# Designing a minibinder against a Sagittula DUF6795 protein

A phenylalanine on a loop near the end of the target chain offers its ring to an incoming binder. Beside it lies a face of beta strands, with tyrosines and small polar residues in the middle and several arginines around the edge. The target is a DUF6795 domain-containing protein from Sagittula, possibly just one domain of it.

Target sequence: MPFRLLARVALAALILIDAETAMARADEYLCSPMSGQLVDADGAPVPDTPVRRAWYWRGKRGEDSTVTDDSGHFSFGAVPPKRGLFEMIPAREAVTQDFYADLPDGAFQFLYLSTRGLTLNAETDGRPFNVRCAIGVEPHADDIHFGTCTLIE

The starting minibinder has 91 residues and meets this face mainly through its first two helices.

Starting sequence: QPRKITFKEIMAFKDILFDMVDSIPEAFKEPVGTAVLDFLYDVSGSNDVLETVEEAYVNILEVIDDVGEPGAEEVKEKLKKAFEQLLKVLQ

Predicted starting complex, target first:
Amino acid sequence: MPFRLLARVALAALILIDAETAMARADEYLCSPMSGQLVDADGAPVPDTPVRRAWYWRGKRGEDSTVTDDSGHFSFGAVPPKRGLFEMIPAREAVTQDFYADLPDGAFQFLYLSTRGLTLNAETDGRPFNVRCAIGVEPHADDIHFGTCTLIE
Amino acid sequence: QPRKITFKEIMAFKDILFDMVDSIPEAFKEPVGTAVLDFLYDVSGSNDVLETVEEAYVNILEVIDDVGEPGAEEVKEKLKKAFEQLLKVLQ
């Protein structure tokens, strides 16, 4: 009795473990999709301004850019990891992201993020990545990590 | 006294460490670059920046040795120089 039952339970457990592993697929993100609003020191929108997002992962770099609209809004799409043979090796994943506004008098960095893991919205602890960021103000530590941004609900 | 890292300091750390990773042999870029990002995560949340820097130096030396490729001593020398610059940033 005990042996036959134990063997069946062990086999069922192995099958369940394999099924959970095979079904546990999630999209991976170096950068989550995000949106933001750029404002000046008085809180007024900053329109028609180039914004750049730079990322770093496993010794690799990338960058994309967009432009704020009339209300100072901008957005970036997701960036997935591109995995070759070396990137298939397991590692404790981390990514940095840097956001710049290209102002007439030079680039201003308004956000720095350091995140662990490649899950959606890891940058914001699972909250939607939607921020308001100020140019021309002194950056703060410990807002959204480092910069002039606050999370918008 | 233990303290948190500032925005200017973390930006300088990032620039110094990414330049160091750019300068090392290809076989070391992925494992050292990954360990650098892990350190940047840890230091950004740390209440004792100096202790975290010292611990990261020891950890990344082990990562370099674990690669198992020629050139480890060159990489360790570049790591040492980079971490000396980090300490100057913290002054």

All structures and binding outcomes here are computed predictions, and none has been measured. Each variant is made from the best design so far and compared with it, and every swap is in the binder.

## 1. Positions 15, 18 and 34

This variant puts asparagine in place of Asp15, tyrosine in place of Phe18 and asparagine in place of Thr34. Asp15 has no lasting target contact, Phe18 lies against the target's Tyr56 and Thr96, and Thr34 only grazes its Arg58, Ala91 and Arg92.

The combination is predicted to improve binding, and all three swaps carry forward. Tyr18 stays against target Tyr56 and hydrogen-bonds to Thr96, while Asn34 hydrogen-bonds to the backbone of target Arg92. Asn15 makes no regular contact. The new polar bonds may help, but no single swap can take the credit.

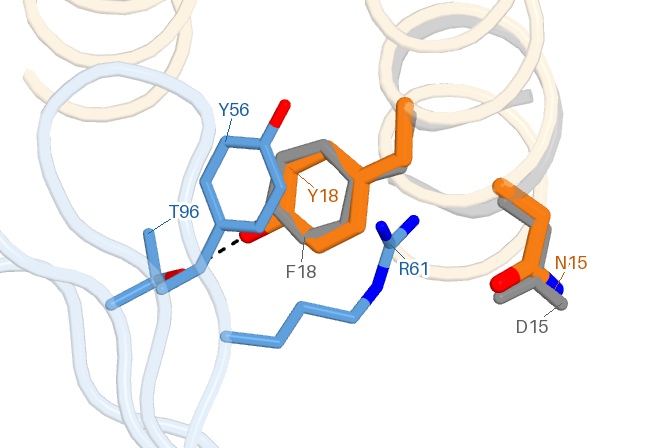
Tyrosine in place of Phe18 and asparagine in place of Asp15, with old side chains in gray, new ones in orange and target Tyr56, Arg61 and Thr96 in blue. Only one of the repeated predictions is pictured each time, with dashes for its possible hydrogen bonds; the text follows the consensus of the predictions, so the two can differ.

## 2. Position 41

The only swap is lysine in place of Tyr41. This helix 2 tyrosine lies along the target's Ser114, Thr115 and Arg116, with a backbone hydrogen bond to Ser114.

Predicted affinity falls sharply, and Tyr41 stays. Lysine still hydrogen-bonds to target Ser114 and touches Arg116, but loses Thr115. A flexible chain probably covers this strand less well than a flat ring, and its positive charge may be unwelcome beside an arginine.

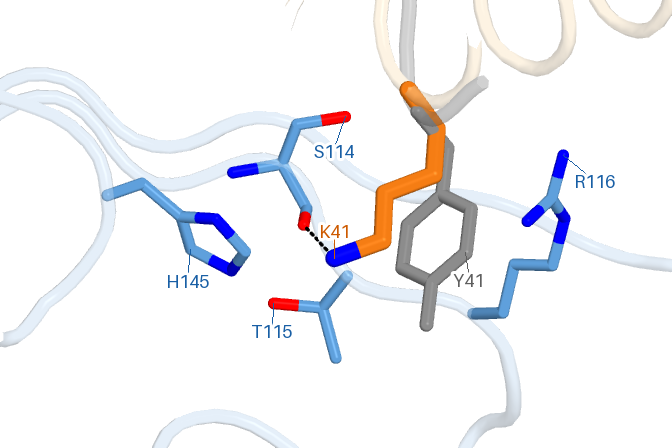
Lysine in place of Tyr41, with target Ser114, Thr115, Arg116 and His145.

## 3. Positions 7, 10 and 40

Here we have isoleucine in place of Phe7, threonine in place of Ile10 and tyrosine in place of Leu40. Phe7 rests on the target's Gln109, Pro139 and Phe146, and Ile10 on its Tyr112 and Phe146. Leu40 just brushes target Thr96, Tyr112 and Ser114.

These swaps are predicted to impair binding severely and are dropped. The binder cannot be placed on the target with confidence, so its new contacts are unknown. Shrinking two hydrophobic residues around target Phe146 could weaken that patch, and the larger Tyr40 could crowd the interface.

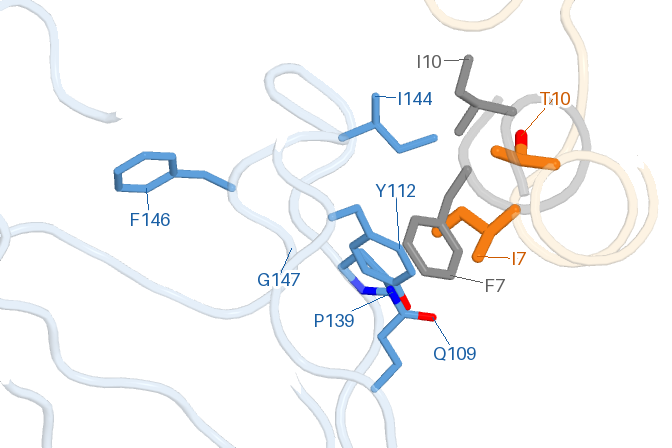
Isoleucine in place of Phe7 and threonine in place of Ile10, with target residues including Gln109, Tyr112, Pro139 and Phe146.

## 4. Positions 5, 34 and 37

The variant carries glutamine in place of Ile5, aspartate in place of Asn34 and lysine in place of Leu37. Ile5 touches target Phe146, and Asn34 bonds to the backbone of target Arg92. Leu37 nestles among the target's Tyr56, Trp57, Ala94, Val95 and Thr96.

A steep drop in affinity is predicted, so none is kept. No reliable bound arrangement emerges. Burying a lysine in the largely nonpolar site of Leu37 would be costly, which makes it a plausible cause, though the other swaps may contribute.

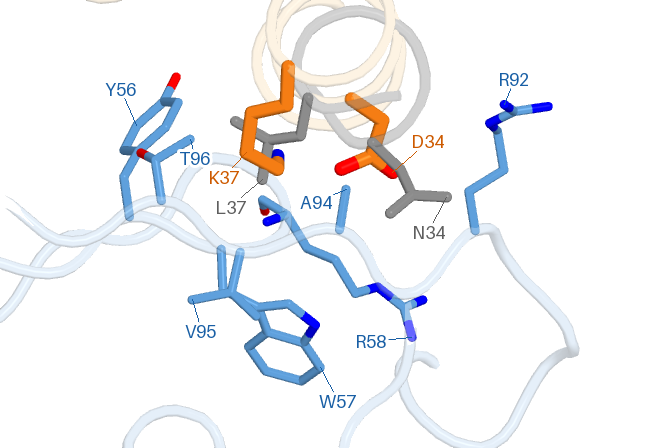
Lysine in place of Leu37 and aspartate in place of Asn34, with target residues including Tyr56, Trp57, Arg92 and Ala94.

## 5. Positions 2 and 20

Next come glycine in place of Pro2 and phenylalanine in place of Met20. Neither old residue, one in the opening loop and one in helix 1, has a persistent target contact.

The pair is predicted to boost binding and joins the best design so far. The new residues also lack regular contacts, so the interface does not explain the gain. An effect on the binder's own fold is possible.

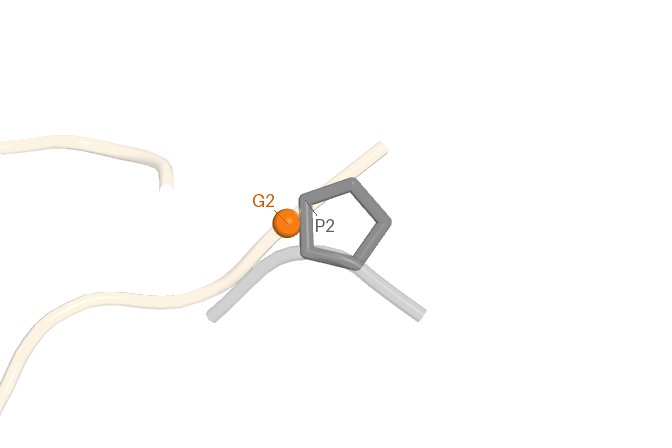
Glycine in place of Pro2, with no target residue near enough to be drawn.

## 6. Positions 18, 22 and 37

This variant has lysine in place of Tyr18, threonine in place of Asp22 and proline in place of Leu37. Tyr18 touches target Tyr56 and Arg61 and bonds to Thr96, while Asp22 forms a salt bridge with that same arginine. Leu37 contacts the target's Tyr56, Trp57, Ala94 and Val95.

Predicted binding is greatly diminished, and the swaps are discarded. Lys18 gains a salt bridge with target Asp98, but Thr22 offers Arg61 only a hydrogen bond. Pro37 reaches just Tyr56 and Ala94 on the target, and the binder's Tyr41 loses its backbone bond to Ser114. Proline lacks the amide hydrogen a helix needs, so it may distort helix 2 as well as underfill the site.

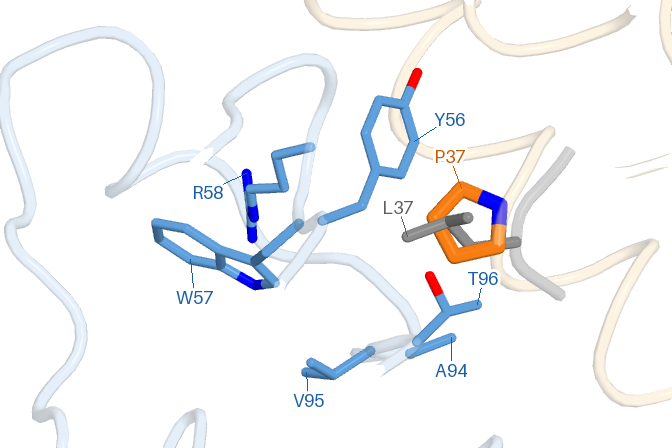
Proline in place of Leu37, with target residues including Tyr56, Trp57, Ala94 and Val95.

## 7. Position 33

Consider alanine in place of Gly33, a helix 2 residue that makes only glancing contact with the target's Arg58 and Gly59.

Predicted affinity rises, and Ala33 is carried forward. Its methyl group sits against target Arg58. Leu37 trades target Val95 for Thr96, Phe7 picks up contact with target Gln109, and Asn34 loses its bond to the target backbone, which therefore seems dispensable. Alanine probably fills a small gap, and it also favors a helix more than glycine does.

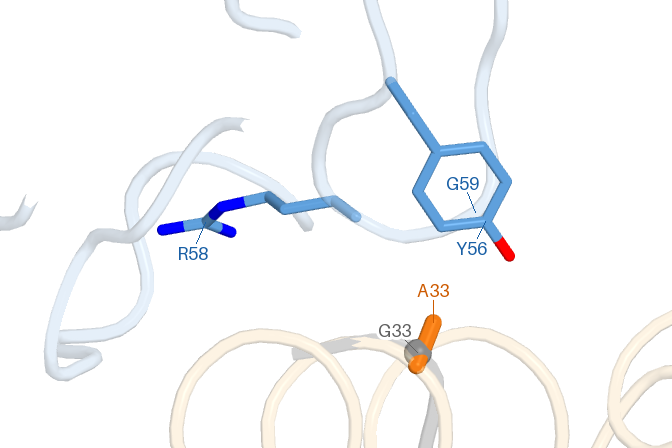
Alanine in place of Gly33, with target Tyr56, Arg58 and Gly59.

## 8. Positions 7, 10 and 30

The swaps are leucine in place of Phe7, threonine in place of Ile10 and proline in place of Glu30. Phe7 and Ile10 share target Phe146, with Phe7 also reaching Gln109 and Pro139, and Ile10 reaching Tyr112. Glu30 forms a salt bridge with target Arg58, though it lies near the like-charged Glu87.

Together they are predicted to impair binding heavily and are set aside. Leu7 misses target Gln109, Thr10 keeps the same neighbors with less nonpolar surface, and Pro30 scarcely reaches Arg58. The binder's Ile5 also leaves target Phe146. A thinner hydrophobic patch and a lost salt bridge could both be responsible.

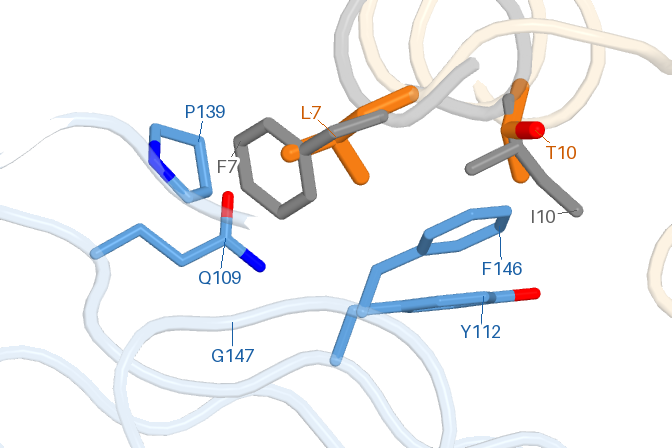
Leucine in place of Phe7 and threonine in place of Ile10, with target residues including Gln109, Tyr112, Pro139 and Phe146.

## 9. Positions 7 and 37

Now we have tyrosine in place of Phe7 and proline in place of Leu37. Phe7 touches target Gln109, Pro139 and Phe146, and Leu37 touches target Tyr56, Trp57, Ala94 and Thr96.

The variant is predicted to diminish binding and is not kept. Tyr7 holds on to target Pro139 and Phe146 and hydrogen-bonds to Gln109. As in variant 6, Pro37 retains only target Tyr56 and Ala94, and Tyr41 loses its backbone bond. The repeated pattern points toward proline, although neither variant tests it alone.

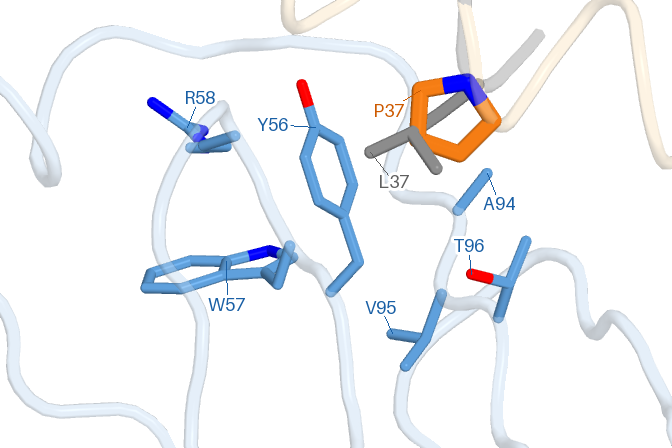
Proline in place of Leu37, with target residues including Tyr56, Trp57, Ala94 and Thr96.

## 10. Position 41

Phenylalanine in place of Tyr41 removes just the hydroxyl from the ring that covers target Ser114, Thr115 and Arg116.

Predicted affinity is essentially unchanged, and the design keeps Tyr41. Phe41 preserves all these contacts, including the backbone hydrogen bond. Read alongside variant 2, this suggests that the ring matters and the hydroxyl adds little.

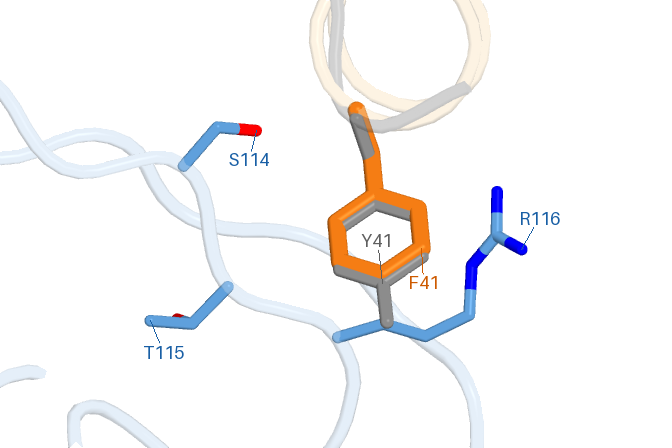
Phenylalanine in place of Tyr41, with target Ser114, Thr115 and Arg116.

## 11. Positions 18, 22 and 33

This variant puts aspartate in place of Tyr18, isoleucine in place of Asp22 and isoleucine in place of Ala33. Tyr18 meets target Tyr56 and Thr96, Asp22 pairs with target Arg61, and Ala33 touches target Arg58.

Predicted affinity falls a long way, and all three are left behind. Asp18 takes over the salt bridge to target Arg61 but abandons Tyr56 and Thr96, while Ile22 has no stable partner. Ile33 spreads over target Tyr56, Arg58 and Gly59, and neighboring Leu37 loses target Ala94. The missing ring may be costly, and isoleucine may be too bulky where alanine fits.

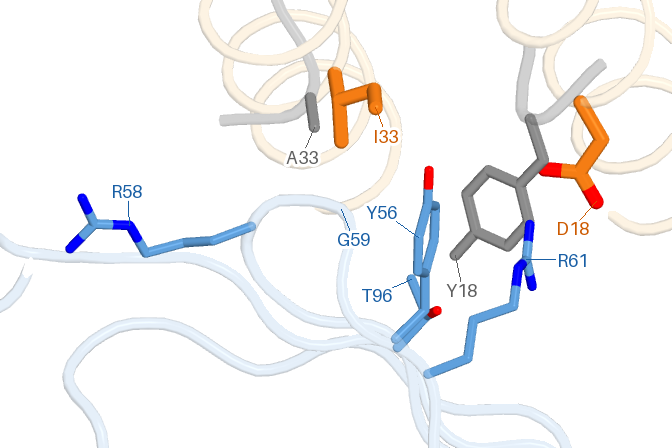
Isoleucine in place of Ala33 and aspartate in place of Tyr18, with target Tyr56, Arg58, Gly59, Arg61 and Thr96.

## 12. Position 14

The swap is arginine in place of Lys14, which lies against the target's Tyr112 and forms a salt bridge with its Asp98.

Binding is predicted to stay about level, so Lys14 remains. Arg14 keeps the salt bridge and exchanges contact with target Tyr112 for a hydrogen bond to Gln109. Either long, positive side chain appears to suit this spot.

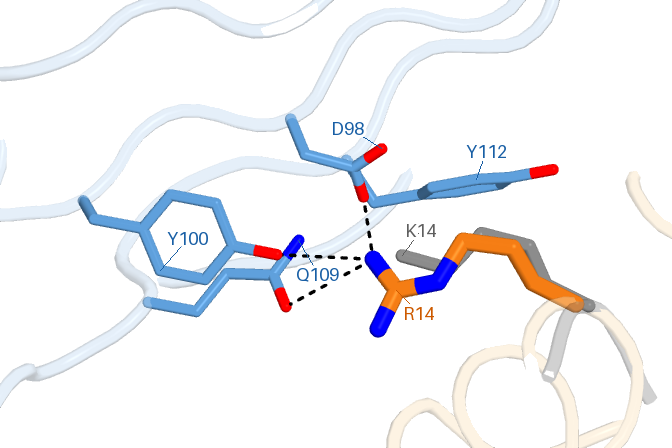
Arginine in place of Lys14, with target Asp98, Tyr100, Gln109 and Tyr112.

## 13. Positions 11 and 18

Here are leucine in place of Met11 and phenylalanine in place of Tyr18. Met11 touches target Tyr112, while Tyr18 touches target Tyr56 and bonds to Thr96.

Predicted affinity hardly moves, and neither swap is adopted. Leu11 contacts target Tyr112 and Gln109. Phe18 gives up the hydrogen bond but still touches both partners. Unless the two swaps offset each other, the hydroxyl introduced in variant 1 contributes little.

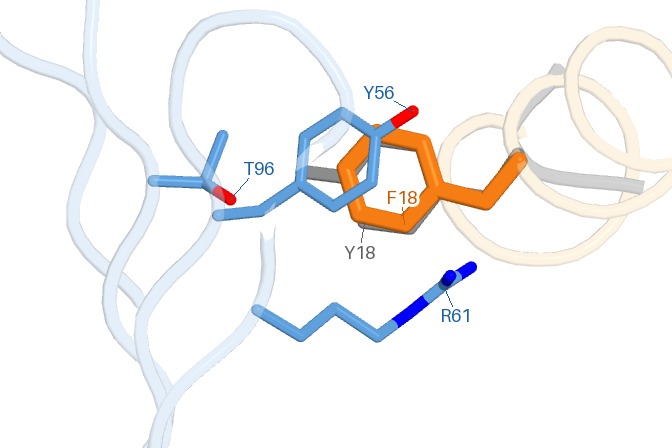
Phenylalanine in place of Tyr18, with target Tyr56, Arg61 and Thr96.

## 14. Positions 5, 30 and 38

The variant combines valine in place of Ile5, asparagine in place of Glu30 and proline in place of Asp38. Ile5 touches target Phe146, and Glu30 pairs with target Arg58. Asp38 forms salt bridges with target Arg92 and Arg116, plus a backbone hydrogen bond to the latter.

The prediction is for much weaker binding, and the swaps are dropped. Val5 loses target Phe146, Asn30 only skims Arg58 and its neighbors, and Pro38 touches just Ala94. The binder's Asp42 also loses its salt bridge to target Arg116. Stripping acidic partners from these arginines, while putting proline inside a helix, probably explains much of the loss.

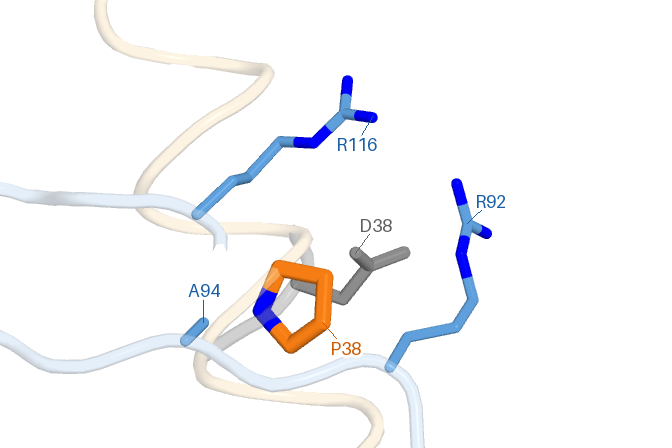
Proline in place of Asp38, with target Arg92, Ala94 and Arg116.

## 15. Positions 18 and 30

This variant has arginine in place of Tyr18 and leucine in place of Glu30. Tyr18 contacts target Tyr56 and Thr96, and Glu30 makes its salt bridge with target Arg58.

The pair is predicted to impair binding and is not retained. Arg18 keeps both partners and adds a salt bridge to target Asp98, while Leu30 touches Arg58 without pairing with its charge. The new bridge may add little, since Lys14 already serves that aspartate, and it apparently cannot make up for losing the ring, the acid or both.

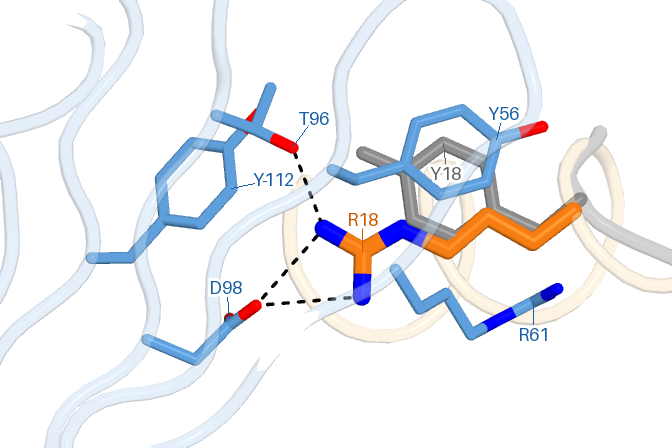
Arginine in place of Tyr18, with target Tyr56, Arg61, Thr96, Asp98 and Tyr112.

## The best design and what the target wants

The best design overall is variant 7, whose predicted binding is far better than that of the start and whose modelled interface is confident. It differs from the start by Gly2, Asn15, Tyr18, Phe20, Ala33 and Asn34.

Final sequence: QGRKITFKEIMAFKNILYDFVDSIPEAFKEPVANAVLDFLYDVSGSNDVLETVEEAYVNILEVIDDVGEPGAEEVKEKLKKAFEQLLKVLQ

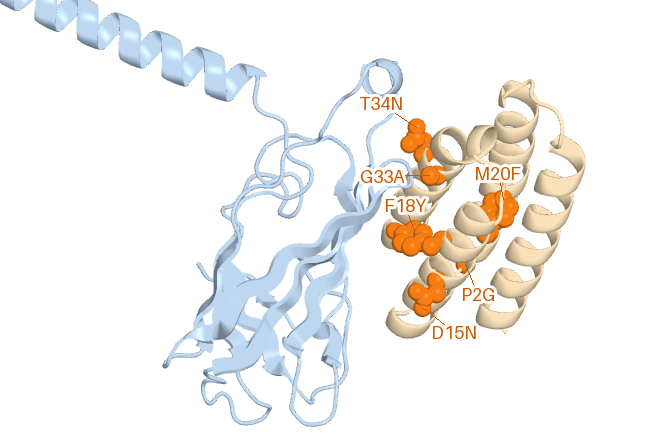
The final complex, with the target in pale blue, the binder in pale orange and side chains that differ from the start as orange spheres.

The predictions favor nonpolar coverage of the target's strands and its Phe146 loop. Binder Ile5, Phe7 and Ile10 gather around target Phe146, with Met11 against Tyr112 and Leu37 beside Tyr56 and Trp57. An aromatic ring suits positions 18 and 41, with or without a hydroxyl, and a small alanine suits position 33.

Around this core, the predictions favor complementary charges. Binder position 14 takes lysine or arginine opposite target Asp98. The binder's Asp22 and Glu30 meet target Arg61 and Arg58, while its Asp38 pairs with target Arg92 and, together with Asp42, with Arg116.

The predictions disfavor lysine at position 41, a swap tested alone. From combined swaps, and so less certainly, they also disfavor proline in helix 2, charged residues at 18 or 37, smaller side chains around target Phe146, and removal of the acids that face the target's arginines.